The target is glycine cleavage system H protein.

Target sequence: MNIPAELKYSKEHEWVKVEGNRATIGITDFAQESLGDIVFVELPAVGDELEREETFGVVESVKTASDLYSPVSGKVVEINEEPVDSPEVVNQDPYGKGWMIVIEMTEPAQLDDLMTSEQYKAMVEEGN

Starting minibinder: GFEEVVREVEEFLEEVARGEGYSEEFLEMIEYFKRFTRRLVRRVREEEDPGERERKERFYARAFKRALDILRERKAAQ

Modelled complex:
Amino acid sequence: MNIPAELKYSKEHEWVKVEGNRATIGITDFAQESLGDIVFVELPAVGDELEREETFGVVESVKTASDLYSPVSGKVVEINEEPVDSPEVVNQDPYGKGWMIVIEMTEPAQLDDLMTSEQYKAMVEEGN
Amino acid sequence: GFEEVVREVEEFLEEVARGEGYSEEFLEMIEYFKRFTRRLVRRVREEEDPGERERKERFYARAFKRALDILRERKAAQ
């Protein structure tokens, strides 16, 4: 199971890559494996404002759906059309081509509440 | 188009209904697939804006085809 050390993680299995005041968000390798073959991804619009823990989209496989939750508050400044057009990239490359949105954070201090890779790994292993 | 893909979904489900010996896992996937397609078809038909309806038709048809491809492979493996 791949859990990159440089990212931050939510309890809802989203990862966050921080670059300045922007956060790139997607789902973890654990999450995509749990979902199975992804066939449908629904994302917000650029300009949408999100509160921490607010749903921003949906991922669906052949067997289940999962809501996507924003790990931090912010405004959507970019969406990745590739998962919308070719959802399998989320299975194939969840931390790369499978990225979903970029937000401009309105409250960067919220990053302090996210898990490190080590904490996330412990949570995932404890739940199994 | 969208309506043609919906007919493909219906025909596939009829094929499954006529068959026998499917695993419980496969049948559970089929039940989810029925709910998935019904939900998205309803979204299309409830959409009052013609441009947005056409956009949904294109996106949902691709999702249905992807799911059909996967489920046809799983059916053949039964």

Every structure and outcome here reflects how a prediction model sees the interface, and none comes from an experiment.

The first mutant combines p.Tyr32Phe and p.Lys65Leu, and it is predicted to bind better than the starting design. On binder helix 2, Tyr32 hydrogen-bonds to the target's Glu60 and rests against its Val62, Lys63 and Thr64. Phenylalanine lacks the hydroxyl and gives up that bond, but keeps the packing and extends it to target Ala65. Binder position 65, on helix 3, makes no lasting contact with either side chain. The ring is the more visible explanation, though neither substitution is tested alone. Both enter the parent sequence, the running best on which each new mutant is built.

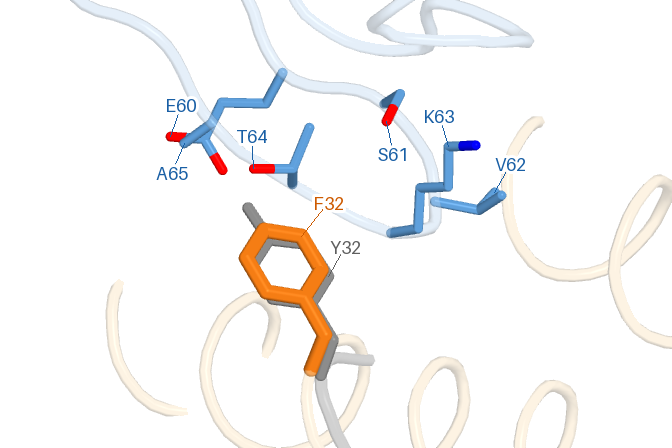
The p.Tyr32Phe site beside target Glu60 through Ala65, with the old side chain in gray, the new one in orange and target residues in blue. Each close-up shows one of several predicted models, with close polar atoms joined by dashes; the text follows the consensus of the predictions, so the two can differ.

With p.Phe36Trp and p.Leu40Phe, both on helix 2, computed binding goes down. Binder Phe36 lies against target Phe40 and Glu60, whereas tryptophan trades the Phe40 contact for Val39. The binder's new phenylalanine still meets target Phe40 and also reaches Glu60, but the salt bridge from binder Arg43 to target Glu42 disappears. Enlarging two neighbors at once may crowd this patch, and the pair is dropped.

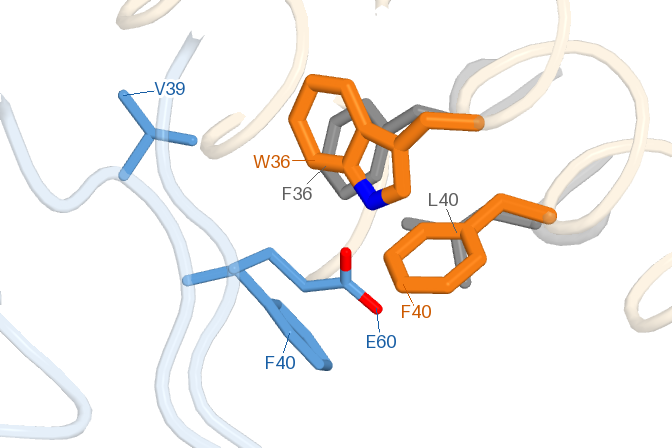
The p.Phe36Trp and p.Leu40Phe substitutions with target Val39, Phe40 and Glu60.

On helix 3, p.Ala63Asp ranks far worse. The alanine's methyl group sits against target Phe40, and with aspartate the binder can no longer be placed reliably on the target. A likely reason is the cost of stripping water from a charged group to bury it beside an aromatic ring. Alanine stays.

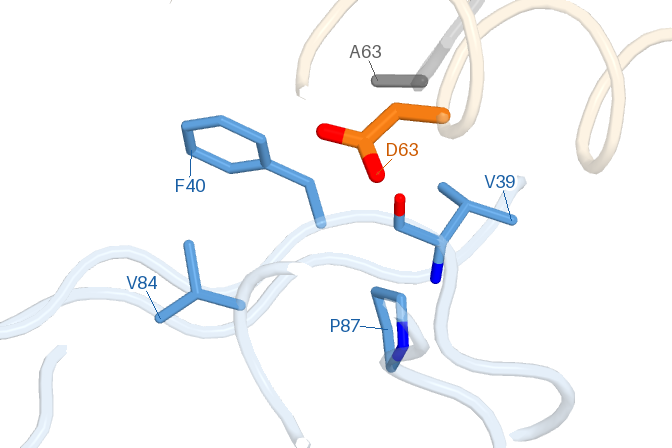
The p.Ala63Asp site among target Val39, Phe40, Val84 and Pro87.

The substitution p.Arg74Lys leaves the ranking about where it was. Near the end of binder helix 3, Arg74 forms a salt bridge with target Asp37, while lysine only grazes Asp37 and Val62. The bridge seems to contribute little, as is common for ion pairs that compete with water. The parent sequence keeps arginine.

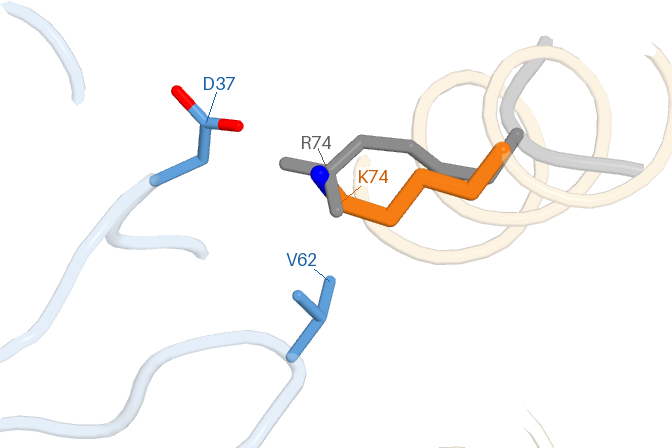
The p.Arg74Lys substitution near target Asp37 and Val62.

Another arginine changes in p.Arg43Asn, and this mutant is far inferior by the score. From helix 2, Arg43 pairs with target Glu42, but the short, neutral asparagine finds no stable partner. A new salt bridge between binder Arg66 and target Glu88 does not make up the difference. Reach and positive charge appear to matter at position 43, so arginine remains.

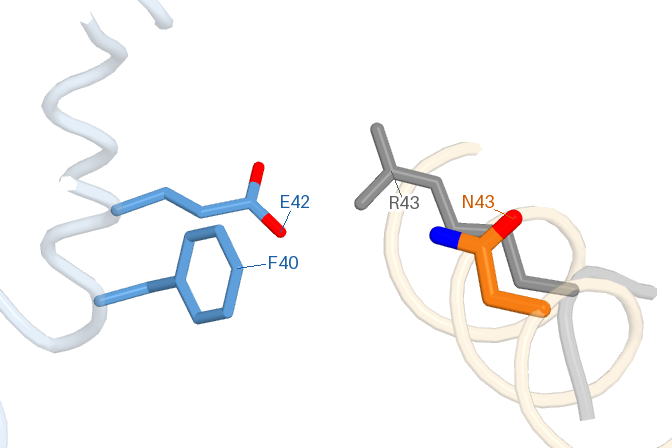
The p.Arg43Asn substitution with target Phe40 and Glu42.

Computed binding falls sharply with p.Ala67Tyr. Ala67, on helix 3, touches target Val39, and tyrosine reaches both Val39 and Val62. Elsewhere, however, binder Phe32 loses target Val62, binder Phe59 loses target Phe40, and binder Arg66 no longer rests on target Val39. The large ring probably acts as a wedge, gaining contact for itself while lifting its neighbors away. It is not carried forward.

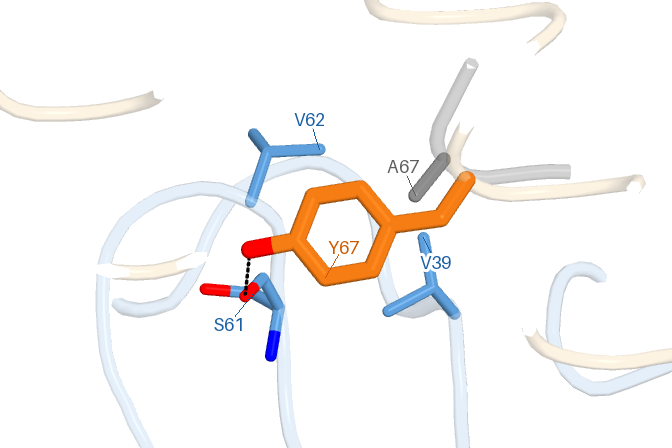
The p.Ala67Tyr substitution beside target Val39, Ser61 and Val62.

The next mutant pairs p.Phe32Arg with p.Ala63Met and is predicted to bind far worse. In the parent sequence, Phe32 covers the target stretch from Val62 to Ala65, and Ala63 meets target Phe40. The mutant has no trustworthy bound arrangement, so its new contacts cannot be read. Losing the ring, overfilling the alanine's space, or both could be responsible, and neither change is kept.

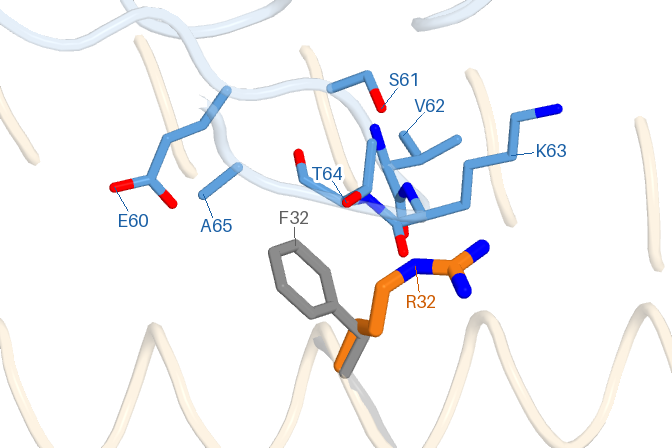
The p.Phe32Arg substitution, laid onto the earlier design's pose, with target Glu60 through Ala65.

The mutant p.Arg66Ile ranks worse. Arg66, on helix 3, hydrogen-bonds to the target backbone at Val39 and Asp85 and leans on Val39 and Pro87. Isoleucine preserves the packing, but its side chain cannot donate a hydrogen bond, which plausibly explains the decline. An added contact between binder Met29 and target Val62 does not rescue it, and the parent sequence stands.

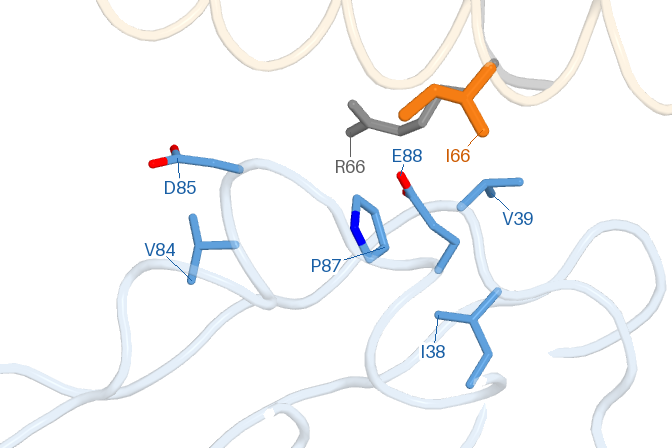
The p.Arg66Ile site with target residues including Val39, Asp85 and Pro87.

With p.Ala63Ser, computed binding goes up. Alanine's contact with target Phe40 gives way to a hydrogen bond from serine to the backbone of target Val39. Binder Arg66 gives up its own bond to that backbone, and binder Phe59 leaves target Phe40. Serine seems to suit the site because it offers a polar group while staying small and, unlike aspartate, uncharged. Ser63 joins the parent sequence.

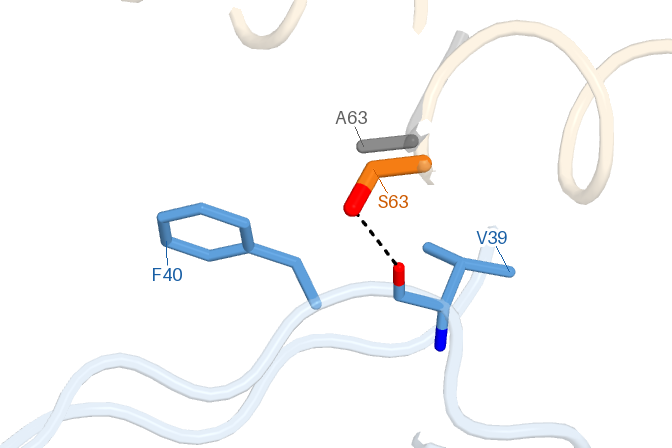
The p.Ala63Ser substitution next to target Val39 and Phe40.

On helix 2, p.Met29Gln makes essentially no difference to the score. Methionine and glutamine both lie along target Lys63, suggesting that a flexible chain of this length serves whether or not it is polar. The salt bridge from binder Arg74 to target Asp37, which comes and goes between models, reappears without evident benefit. Methionine is retained.

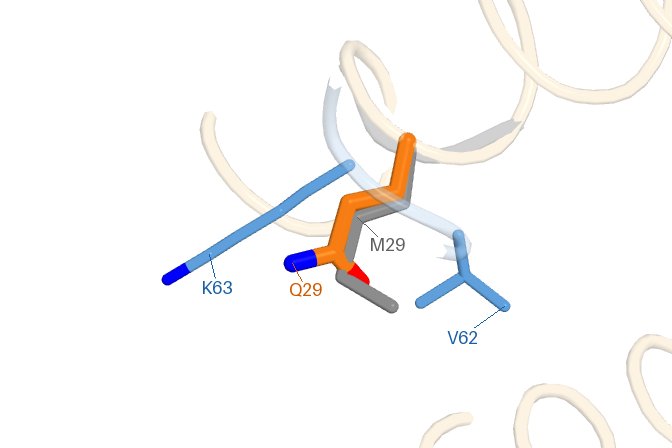
The p.Met29Gln substitution with target Val62 and Lys63.

The helix 3 mutant p.Phe59Ile is superior by the score. Phe59 now sits against target Val84 and Asp85, while isoleucine touches only Val84, and binder Arg58 gains a salt bridge with Asp85. A compact aliphatic group is a natural partner for valine, and removing the ring may give the arginine access to the acid. This mutant becomes the parent sequence.

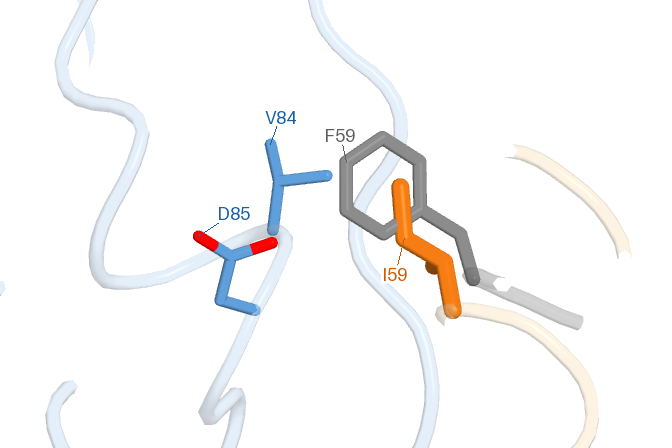
The p.Phe59Ile substitution beside target Val84 and Asp85.

Back on helix 2, p.Phe36Asp is predicted to bind worse. The phenylalanine spans target Val39, Phe40 and Glu60. Aspartate removes that cover and places a negative charge close to Glu60, so lost packing and repulsion probably both count. Binder Arg62 picks up a contact with target Asp85, but the substitution is set aside.

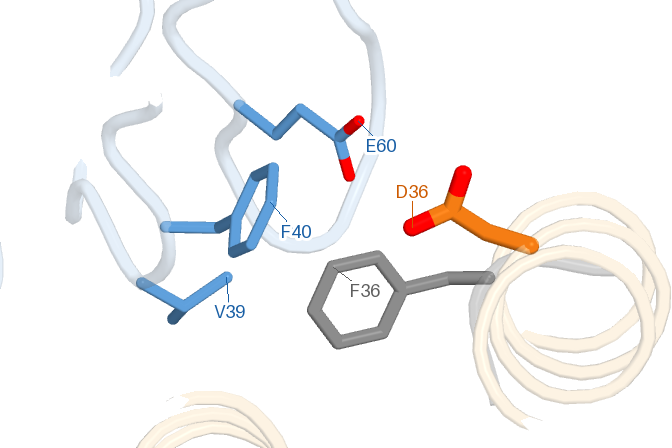
The p.Phe36Asp substitution facing target Val39, Phe40 and Glu60.

Together, p.Met29Phe and p.Leu71Ile rank far worse. Phenylalanine keeps methionine's contact with target Lys63. On helix 3, Leu71 nestles against target Val62, which isoleucine hardly reaches, and binder Phe32 also loses target Ala65. A stiffer ring and a differently branched chain may loosen the fit around this target loop, although such modest contact changes do not fully explain so large a drop. Both are discarded.

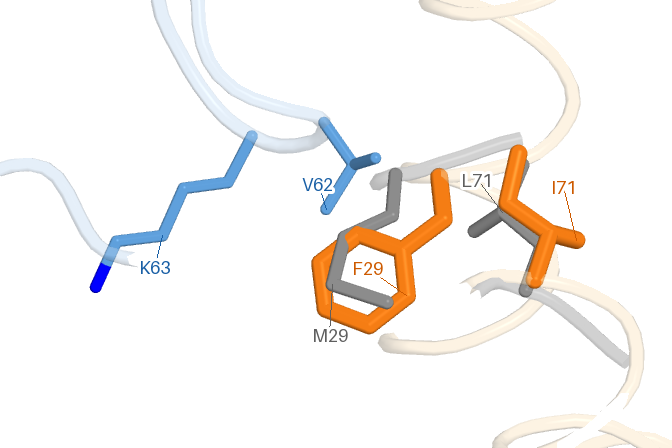
The p.Met29Phe and p.Leu71Ile substitutions around target Val62 and Lys63.

A mutant carrying p.Arg55Tyr and p.Tyr60Gln, both on helix 3, sends computed binding steeply down. Binder Arg55 forms a salt bridge with target Glu81, whereas tyrosine merely brushes Glu81 and Val84. Binder Tyr60 rests on target Phe40, and glutamine holds no consistent contact. An ion pair and an aromatic contact vanish together, so their shares of the loss cannot be separated. The parent sequence is unchanged.

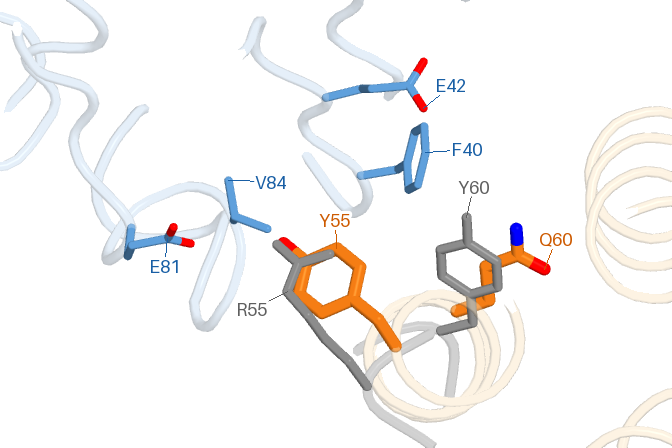
The p.Arg55Tyr and p.Tyr60Gln substitutions with target Phe40, Glu42, Glu81 and Val84.

The combination of p.Leu40Ile and p.Arg66Glu is far inferior by the score. In the parent sequence, Leu40 meets target Phe40, while Arg66 now bonds to the backbone of target Ile38 and lies against Val39 and Glu88. No dependable complex emerges for the mutant. Glutamate cannot donate that bond and brings negative charge to an acidic surface, making it the likelier culprit, though isoleucine may contribute. Neither is adopted.

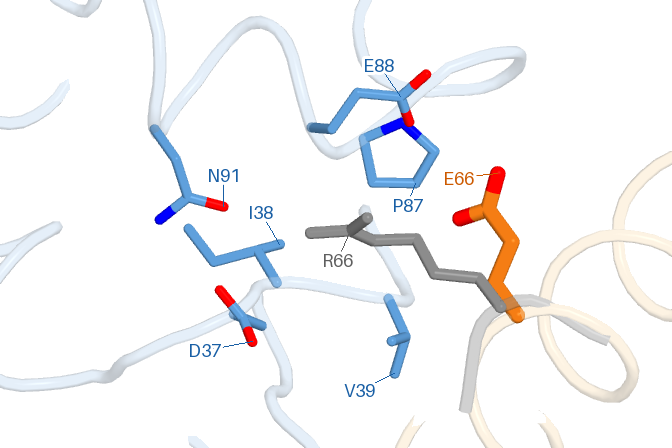
The p.Arg66Glu site with target residues including Asp37, Ile38, Val39 and Glu88.

The substitution p.Ser63Tyr is predicted to bind far worse. Serine hydrogen-bonds to the backbone of target Val39, and with tyrosine the binder's placement becomes uncertain. Both have a hydroxyl, but tyrosine carries it beyond a bulky ring that probably cannot fit, consistent with the other larger residues tried here. Serine stays.

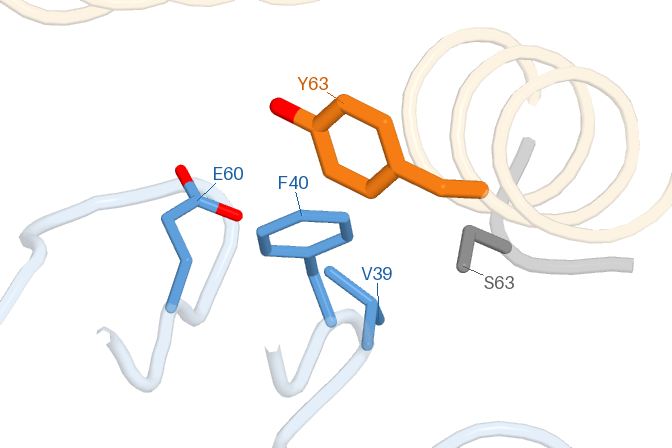
The p.Ser63Tyr site near target Val39, Phe40 and Glu60.

Pairing p.Phe32Asn with p.Arg66Trp gives a mutant that ranks about level with the parent sequence. Asparagine replaces the ring's packing on target Val62 through Ala65 with hydrogen bonds to the backbone of Ser61 and Val62. Tryptophan, which also has an NH donor, reproduces arginine's bond to target Ile38 and its contacts with Val39 and Glu88. Binder Arg62 gains a salt bridge with target Glu88. Each substitution may be neutral, or one may offset the other, and the pair is not kept.

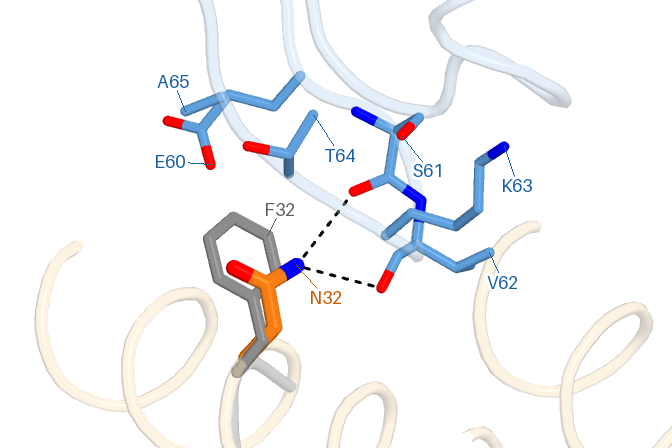
The p.Phe32Asn substitution beside target Glu60 through Ala65.

The best design overall carries p.Tyr32Phe, p.Phe59Ile, p.Ala63Ser and p.Lys65Leu. It ranks far better than the start, and its interface is predicted with confidence.

Final sequence: GFEEVVREVEEFLEEVARGEGYSEEFLEMIEFFKRFTRRLVRRVREEEDPGERERKERIYARSFLRALDILRERKAAQ

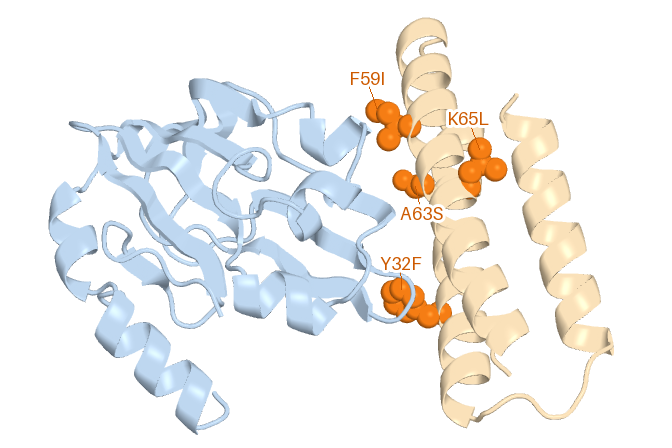
The whole final complex, with the target in pale blue, the binder in pale orange and the side chains that differ from the start as orange spheres.

Against this target, the predictions favor a fitted hydrophobic center. Binder Phe36, Leu40 and Tyr60 gather around target Phe40, while binder Met29, Phe32, Ile70 and Leu71 cover the target loop at Val62 and Lys63. Binder position 29 also accepts glutamine, and position 59 does better with isoleucine than phenylalanine against target Val84. Where helix 3 passes target Val39, small residues are preferred: alanine at 67 and a backbone-bonding serine at 63. Binder position 66 appears to want both packing and a hydrogen-bond donor. Arginine supplies these, as does tryptophan when tested alongside asparagine at 32.

Around that center, the predictions favor positive side chains that reach the target's acids, with binder Arg39, Arg43, Arg55 and Arg58 meeting target Glu60, Glu42, Glu81 and Asp85, respectively. The evidence is clearest for Arg43, whereas the bridge from binder Arg74 seems dispensable. For better predicted binding, avoid acidic residues at binder positions 36, 63 and probably 66, bulk at 63 and 67, and a short, neutral side chain at 43.